Scientist: The target is UPF0102 protein SAMN04488035_0872 from Actinomycetes, or possibly one domain of it, and the binder is a helical miniprotein of 64 residues.

The target sequence is MRAKDAVGQYGERTAARFLEDCGYALVARNWRGTGGELDIVALDGDEVVVVEVKTRTSTAFGHPAQAVTPRKLARLRRLAGEWLTTYEPYVASVRIDVVAVTAQRQGRAVVEHLVGVC

The starting binder is MDLEAVKAMSEDERRKAVLRIWQYLRENKNPSTAELRRLFKVYMRSKSDEALAALLERYRELIE

Predicted starting complex, target first:
């Protein structure tokens, strides 16, 4: 496992734990669709929630936790649609969230959850 | 569904079953589904084969 893959995996595990602690039921991780993948797919009450995980390793270089390019957002929306088509969850509402994980050199990661980034 | 059948289910099959049950629970918010809802939460936290077997058996009982 490469070092940059380890940081990404740490970020995804951290986000998954955070979401489970918030009461989300996680139904998929790293789900591969056509031309991309969804980091986490979760259920939040009556909604399907697609969660993009962004991981950073430095607080000195603070990154906008919520920054998802319009192109990435469009890709996420297309993949979310593919998820719905694949599993046919009737009348499901779908939402896209971002979880930003800032890994600290020491101490706990800083987690920011941006709900409904359209 | 017995435990051996559950152990043979792929991740995709498990995901489809979970989503089918989740949809059923959304459409049937009444006391008759209370145990199914409890078992759903247990399975989603544990992801154990035993919890899945119990969940699927209860679902089958309710739809038949």

Where do the two meet?

Colleague: All structures and binding effects here are predictions, and none is a measurement. The site spans the target's strand residues Ala25, Val27, Leu43 and Val48, its helix residues Trp83 and Tyr87, and loops carrying Asp46 and Tyr90. The binder faces it mainly with helix 2, helped by helix 3 and nearby loops.

Scientist: With the starting binder as the baseline, what does Glu27Ala do in helix 2?

Colleague: Predicted affinity decreases sharply. The binder's Glu27 has no lasting contact with the target, yet the alanine variant cannot be placed on the site reliably. The contacts don't explain the loss, and glutamate stays.

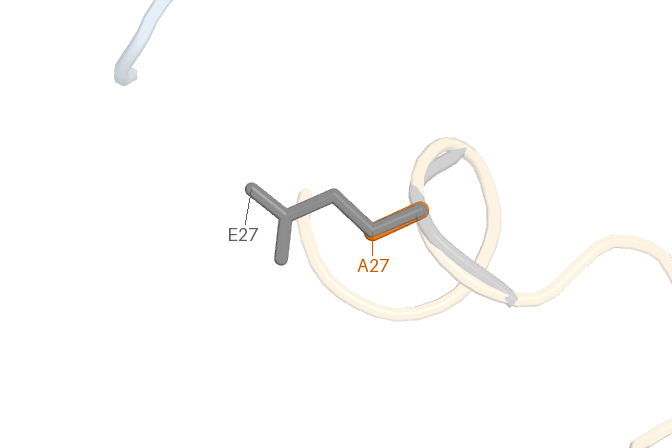
Glu27Ala is laid onto the baseline pose, old side chain gray and new orange, with no target residue (otherwise blue) near enough to draw. Each close-up shows one of several predicted models, with close polar atoms joined by dashes; the text follows the consensus of the predictions, so the two can differ.

Scientist: What about Gln23Asn, a turn earlier in that helix?

Colleague: It comes out ahead in the prediction and becomes the baseline. Glutamine rests against the target's Tyr90 and hydrogen-bonds to its backbone, while the shorter asparagine only grazes that residue. Why less contact helps here is unclear.

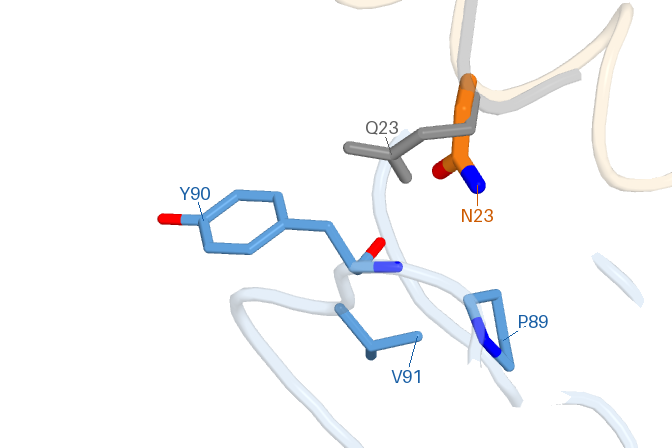
Gln23Asn is shown with the target's Pro89, Tyr90 and Val91.

Scientist: How does Arg15Ile fare, also in helix 2?

Colleague: It is predicted to strengthen binding and is carried forward. Arginine hydrogen-bonds to the target's Tyr87 and Val27 backbone, and lies against Ala28, Trp83 and Tyr87. Isoleucine gives up those bonds for nonpolar contact with Val27 and Tyr87, and the binder's Leu19 now reaches the target's Pro89. This largely hydrophobic patch probably suits a compact hydrocarbon better than a charged group that must shed water.

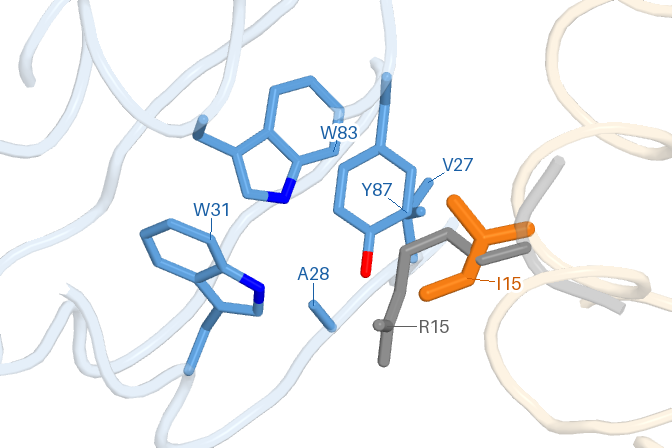
Arg15Ile appears among the target's Val27, Ala28, Trp31, Trp83 and Tyr87.

Scientist: And Asp12Ser, near the start of helix 2?

Colleague: Predicted affinity is about unchanged, so the baseline keeps Asp12. Aspartate touches the target's Tyr87 and hydrogen-bonds to it, whereas serine hardly reaches it. That bond seems to add little, perhaps because water can replace it.

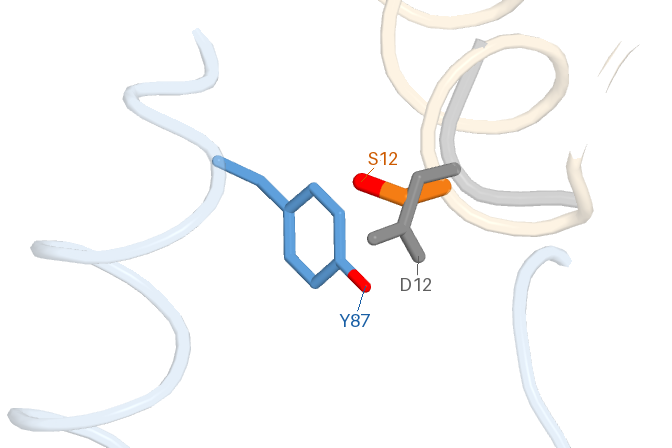
Asp12Ser is shown beside the target's Tyr87.

Scientist: What happens with Ile15Val + Phe40Trp + Lys47Leu?

Colleague: That variant scores far below the baseline and is dropped. Beforehand, Ile15 meets the target's Val27 and Tyr87, Phe40 in helix 3 brushes its Ala25 and Leu43, and the loop residue Lys47 hydrogen-bonds to its Leu26 backbone. Afterward there is no dependable bound arrangement to inspect, and no single substitution can be blamed.

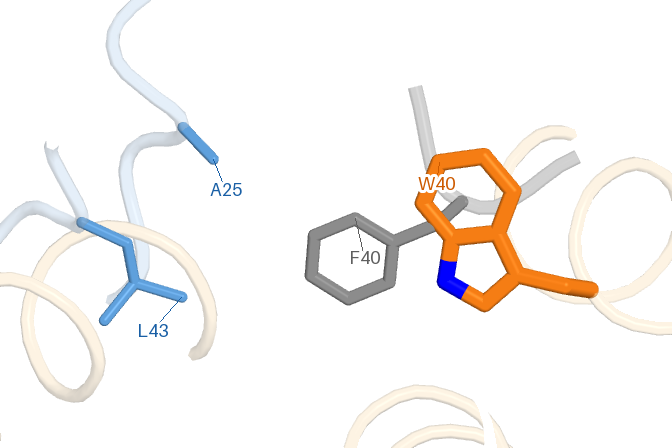
Phe40Trp is overlaid on the baseline pose near the target's Ala25 and Leu43.

Scientist: How about Val18Glu + Arg45Val + Lys47Glu?

Colleague: It comes out far behind in the prediction, with its placement uncertain. In the baseline, Val18 in helix 2 sits just within reach of the target's Leu43, Arg45 in helix 3 forms salt bridges with its Glu20 and Asp21, and Lys47 bonds to its Leu26 backbone. Making the binder more negative near an acidic patch may hurt, as may a charge beside leucine, but these effects aren't separated.

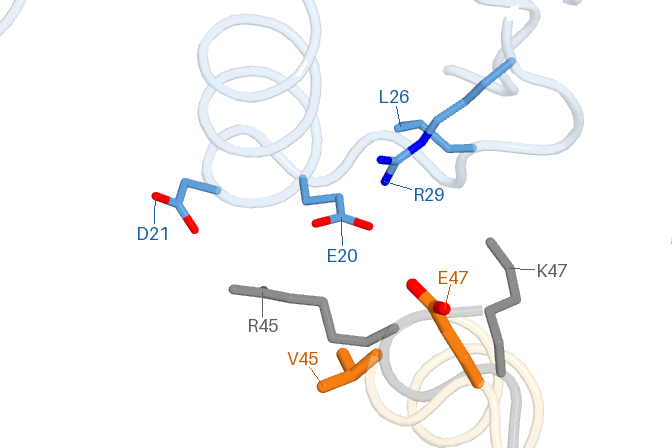
Arg45Val + Lys47Glu is laid onto the baseline pose with the target's Glu20, Asp21, Leu26 and Arg29.

Scientist: What does Arg20Trp do in helix 2?

Colleague: It scores level with the baseline and isn't adopted. Arginine only skims the target's Tyr90, and tryptophan finds no consistent partner, so the large ring apparently has nothing to cover from here.

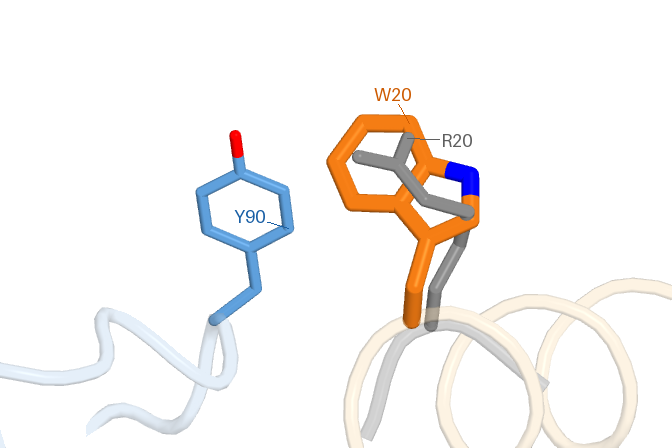
Arg20Trp is shown with the target's Tyr90.

Scientist: And Arg26Val, toward the end of that helix?

Colleague: Predicted affinity decreases, so Arg26 stays. Both side chains touch the target's Asp46, but only arginine hydrogen-bonds to the backbone of its Tyr90. Valine is short and has no side-chain donor, which likely makes it a poorer match for these polar loop groups.

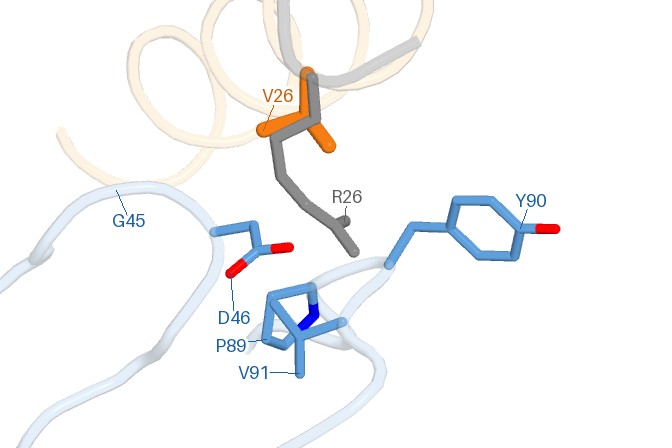
Arg26Val appears with the target's Gly45, Asp46, Pro89, Tyr90 and Val91.

Scientist: What about Leu19Gly, in the middle of helix 2?

Colleague: It is predicted to weaken binding greatly. Leucine covers the target's Leu43, Trp83 and Pro89, while the glycine variant has no trustworthy bound position. Glycine removes the hydrophobic side chain and tends to loosen helices, and either effect could contribute.

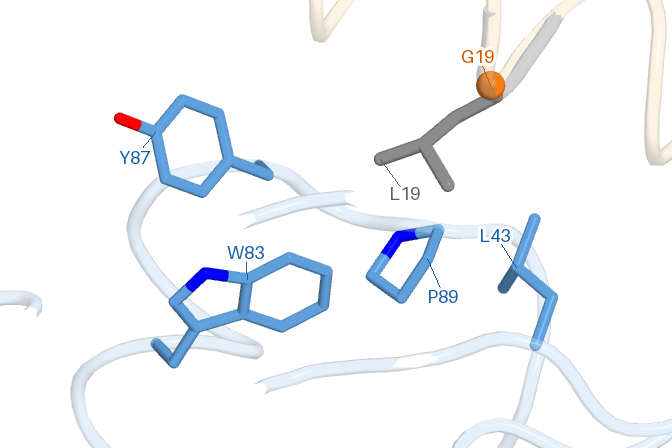
Leu19Gly is overlaid on the baseline pose among the target's Leu43, Trp83, Tyr87 and Pro89.

Scientist: How does Asn23Ala + Met44Thr + Arg60Glu compare?

Colleague: It comes out about even in the prediction, and the baseline stands. Alanine keeps only a trace of asparagine's contact with the target's Tyr90. In helix 3, methionine spans the target's Ala25 and Val27, while threonine retains just Ala25. Binder position 60, in helix 4, makes no regular contact either way. The substitutions may each be mild, or they may offset one another.

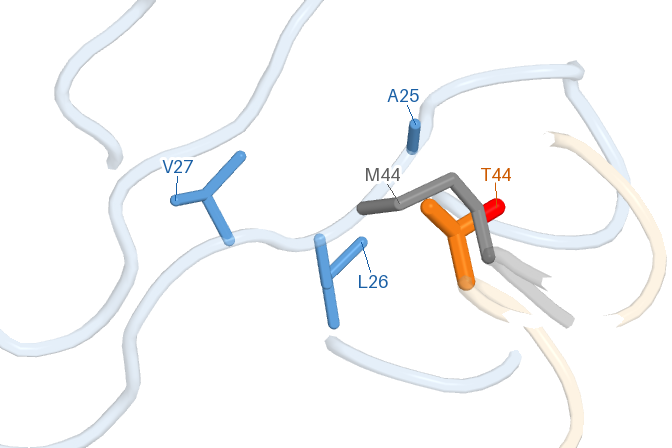
Met44Thr is shown with the target's Ala25, Leu26 and Val27.

Scientist: What does Phe40Ile do on its own?

Colleague: Predicted affinity decreases steeply. Phenylalanine has only glancing contact with the target's Ala25 and Leu43, and isoleucine has none that persists. Elsewhere, the binder's Trp22 loses the target's Glu47 and Val48 while gaining contact with Gly45, and the binder's Lys29 loses its salt bridge to Asp46. This suggests that the ring supports the positioning of other interface residues.

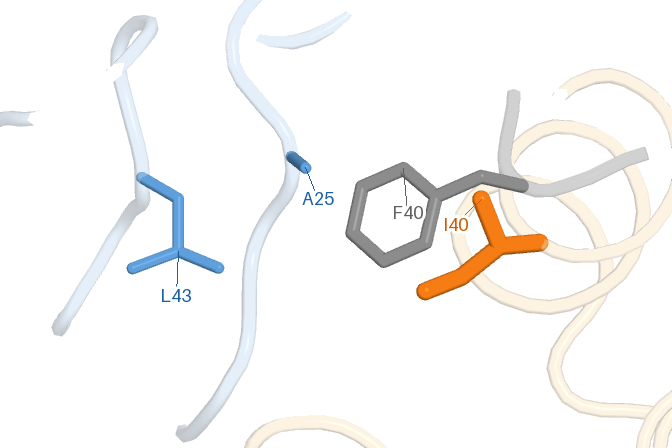
Phe40Ile appears beside the target's Ala25 and Leu43.

Scientist: And Asn23Phe?

Colleague: Predicted binding is much the same, so Asn23 stays. Either side chain lies against the target's Tyr90, and offering that tyrosine an aromatic partner brings no evident benefit.

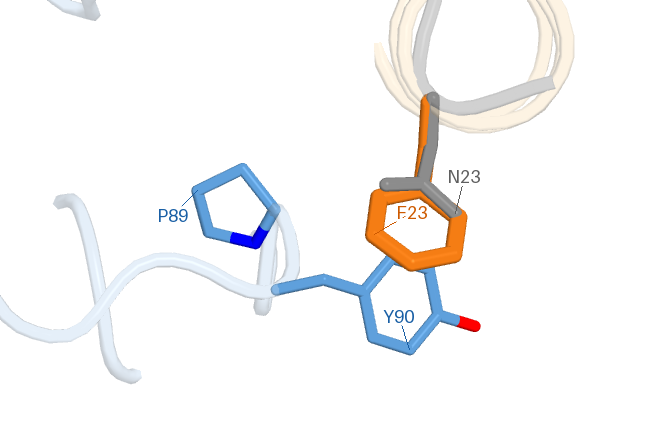
Asn23Phe is shown with the target's Pro89 and Tyr90.

Scientist: How does Phe40Val fare?

Colleague: It scores far below the baseline. Valine loses the ring's light touch on the target's Ala25 and Leu43. The binder's Trp22 trades the target's Asp46 and Glu47 for Ala25, and Ile15 loses the target's Val27. As with isoleucine, a smaller, branched side chain in helix 3 appears to disturb how helix 2 sits.

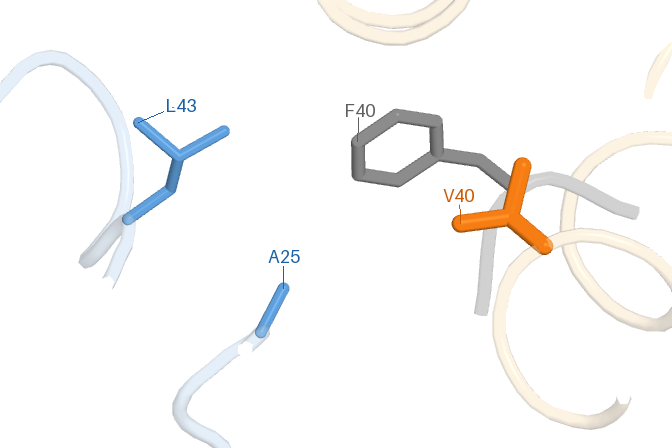
Phe40Val is drawn with the target's Ala25 and Leu43.

Scientist: What about Leu19Val + Ile21Val + Asn23Gln, all in helix 2?

Colleague: Predicted affinity increases, and this variant becomes the baseline. Val19 meets the target's Tyr87 and Pro89, where leucine meets Leu43, Trp83 and Pro89. Position 21 has no stable target contact before or after, and Gln23, like asparagine, leans on the target's Tyr90. Nearby, Ile15 gains the target's Trp83, Val18 its Val27 and Trp22 its Pro89, although Arg26 loses its bond to the Tyr90 backbone. The helix may settle more snugly onto the hydrophobic surface, but the credit belongs to the combination.

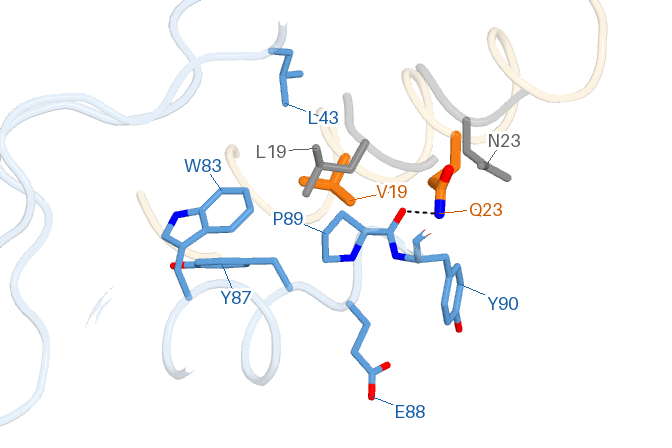
Leu19Val + Asn23Gln appears with the target's Leu43, Trp83, Tyr87, Pro89 and Tyr90.

Scientist: From that baseline, what does Gln23Phe do?

Colleague: It comes out behind in the prediction, so Gln23 stays. Contact with the target's Tyr90 survives, but the binder's Trp22 loses the target's Pro89. The binder's Arg26 gives up its salt bridge to Asp46 and its bond to the Pro89 backbone, bonding to the Asp46 backbone instead. Since phenylalanine is neutral against asparagine in the earlier baseline, its cost probably depends on how its neighbors are arranged.

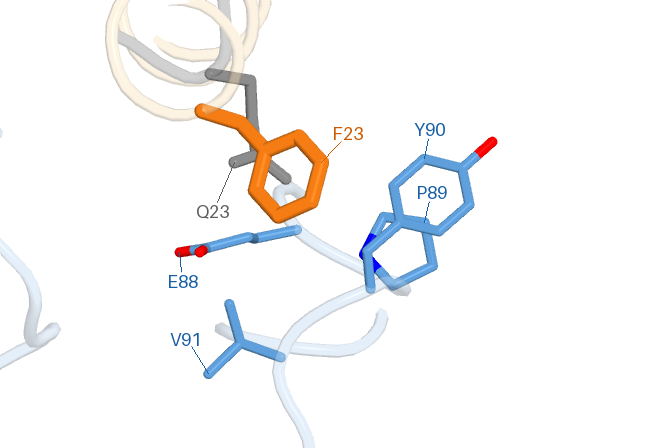
Gln23Phe is shown with the target's Glu88, Pro89, Tyr90 and Val91.

Scientist: And Ile15Phe + Trp22Arg + Lys47Tyr?

Colleague: Together they are predicted to weaken binding severely, leaving no reliable model of the complex. In the baseline, Trp22 nestles among the target's Leu43, Asp46, Glu47, Val48, Pro89 and Val91 and hydrogen-bonds to its Gly45 backbone. Arginine would plausibly fill that space poorly. However, Ile15's contacts with the target's Trp83 and Tyr87 and Lys47's bond to its Leu26 are also at stake, so the cause remains open.

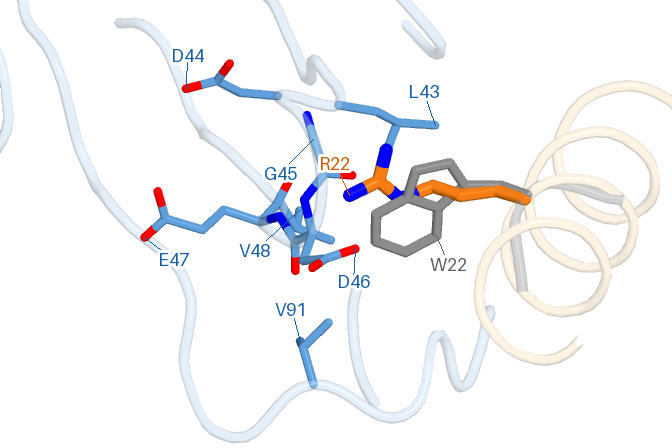
Trp22Arg is laid onto the baseline pose with target residues including Leu43, Gly45, Asp46, Glu47, Val48 and Val91.

Scientist: What happens with Met44Leu?

Colleague: It scores below the baseline. Methionine stretches along the target's Ala25, Leu26 and Val27, whereas leucine reaches only Ala25. The binder's Trp22 also loses the target's Glu47 and Val48, and Arg45 loses its bond to the target's Glu20 backbone. A flexible, unbranched chain may follow this strand better, though the level result for the threonine-containing variant suggests methionine isn't always needed.

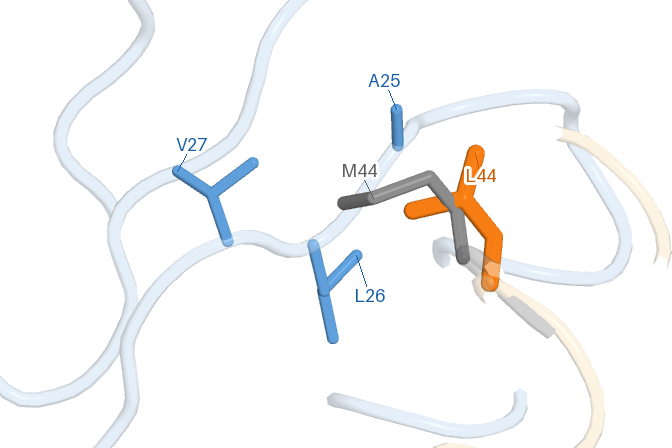
Met44Leu appears alongside the target's Ala25, Leu26 and Val27.

Scientist: How about Ile15Lys?

Colleague: Predicted affinity decreases by a wide margin. Isoleucine sits against the target's Trp83 and Tyr87, and with lysine the binder has no well-defined placement. A charge on this patch is again the likely problem. The starting arginine may partly compensate through its hydrogen bonds and flat end group, in a way lysine cannot.

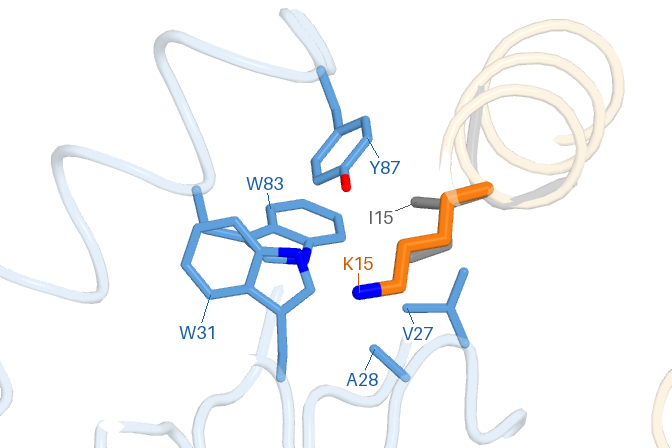
Ile15Lys is overlaid on the baseline pose among the target's Val27, Ala28, Trp31, Trp83 and Tyr87.

Scientist: What does Arg45Met do?

Colleague: It scores about the same as the baseline, which keeps Arg45. Arginine touches the target's Glu20, hydrogen-bonds to its backbone and forms a salt bridge with Asp21, while methionine maintains no contact. Those polar interactions seem to bring little net gain, perhaps because water competes for them.

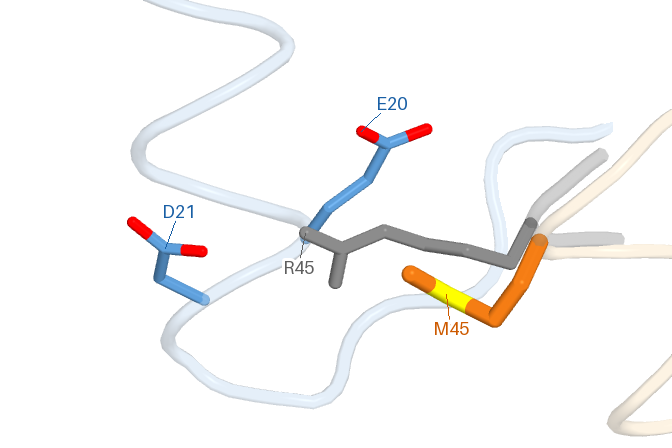
Arg45Met is shown with the target's Glu20 and Asp21.

Scientist: Which design ranks highest overall?

Colleague: The one carrying Arg15Ile + Leu19Val + Ile21Val, with position 23 back at its starting glutamine. It comes out far ahead of the start in the prediction.

Its sequence is MDLEAVKAMSEDERIKAVVRVWQYLRENKNPSTAELRRLFKVYMRSKSDEALAALLERYRELIE

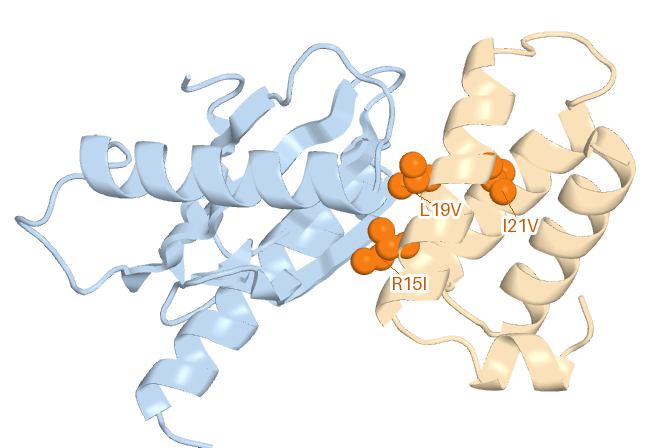
The whole final complex has the target in pale blue and the binder in pale orange, with Arg15Ile + Leu19Val + Ile21Val as orange spheres.

Scientist: So what does this target want from a binder?

Colleague: The predictions favor a compact hydrophobic face on helix 2. That means isoleucine at 15 against the target's Trp83 and Tyr87, Val18 against its Val27, and a nonpolar side chain at 19 near its Pro89, with valine favored in the company of Val21 and Gln23. Trp22 makes broad contact between the target's strands and loops, although no variant changes it alone.

Around that face, the favored design has Arg26 and Lys29 pairing with the target's Asp46, Gln23 beside its Tyr90, Met44 along its strand from Ala25 to Val27, and Lys47 bonding to that strand's backbone. The predictions also favor keeping the binder's Phe40 and Glu27, despite little or no direct contact, while positions 12, 20 and 45 tolerate the substitutions tried. They argue against a positive charge at 15, glycine at 19, valine at 26, alanine at 27, smaller branched residues at 40 and, in the best design, phenylalanine at 23 or leucine at 44.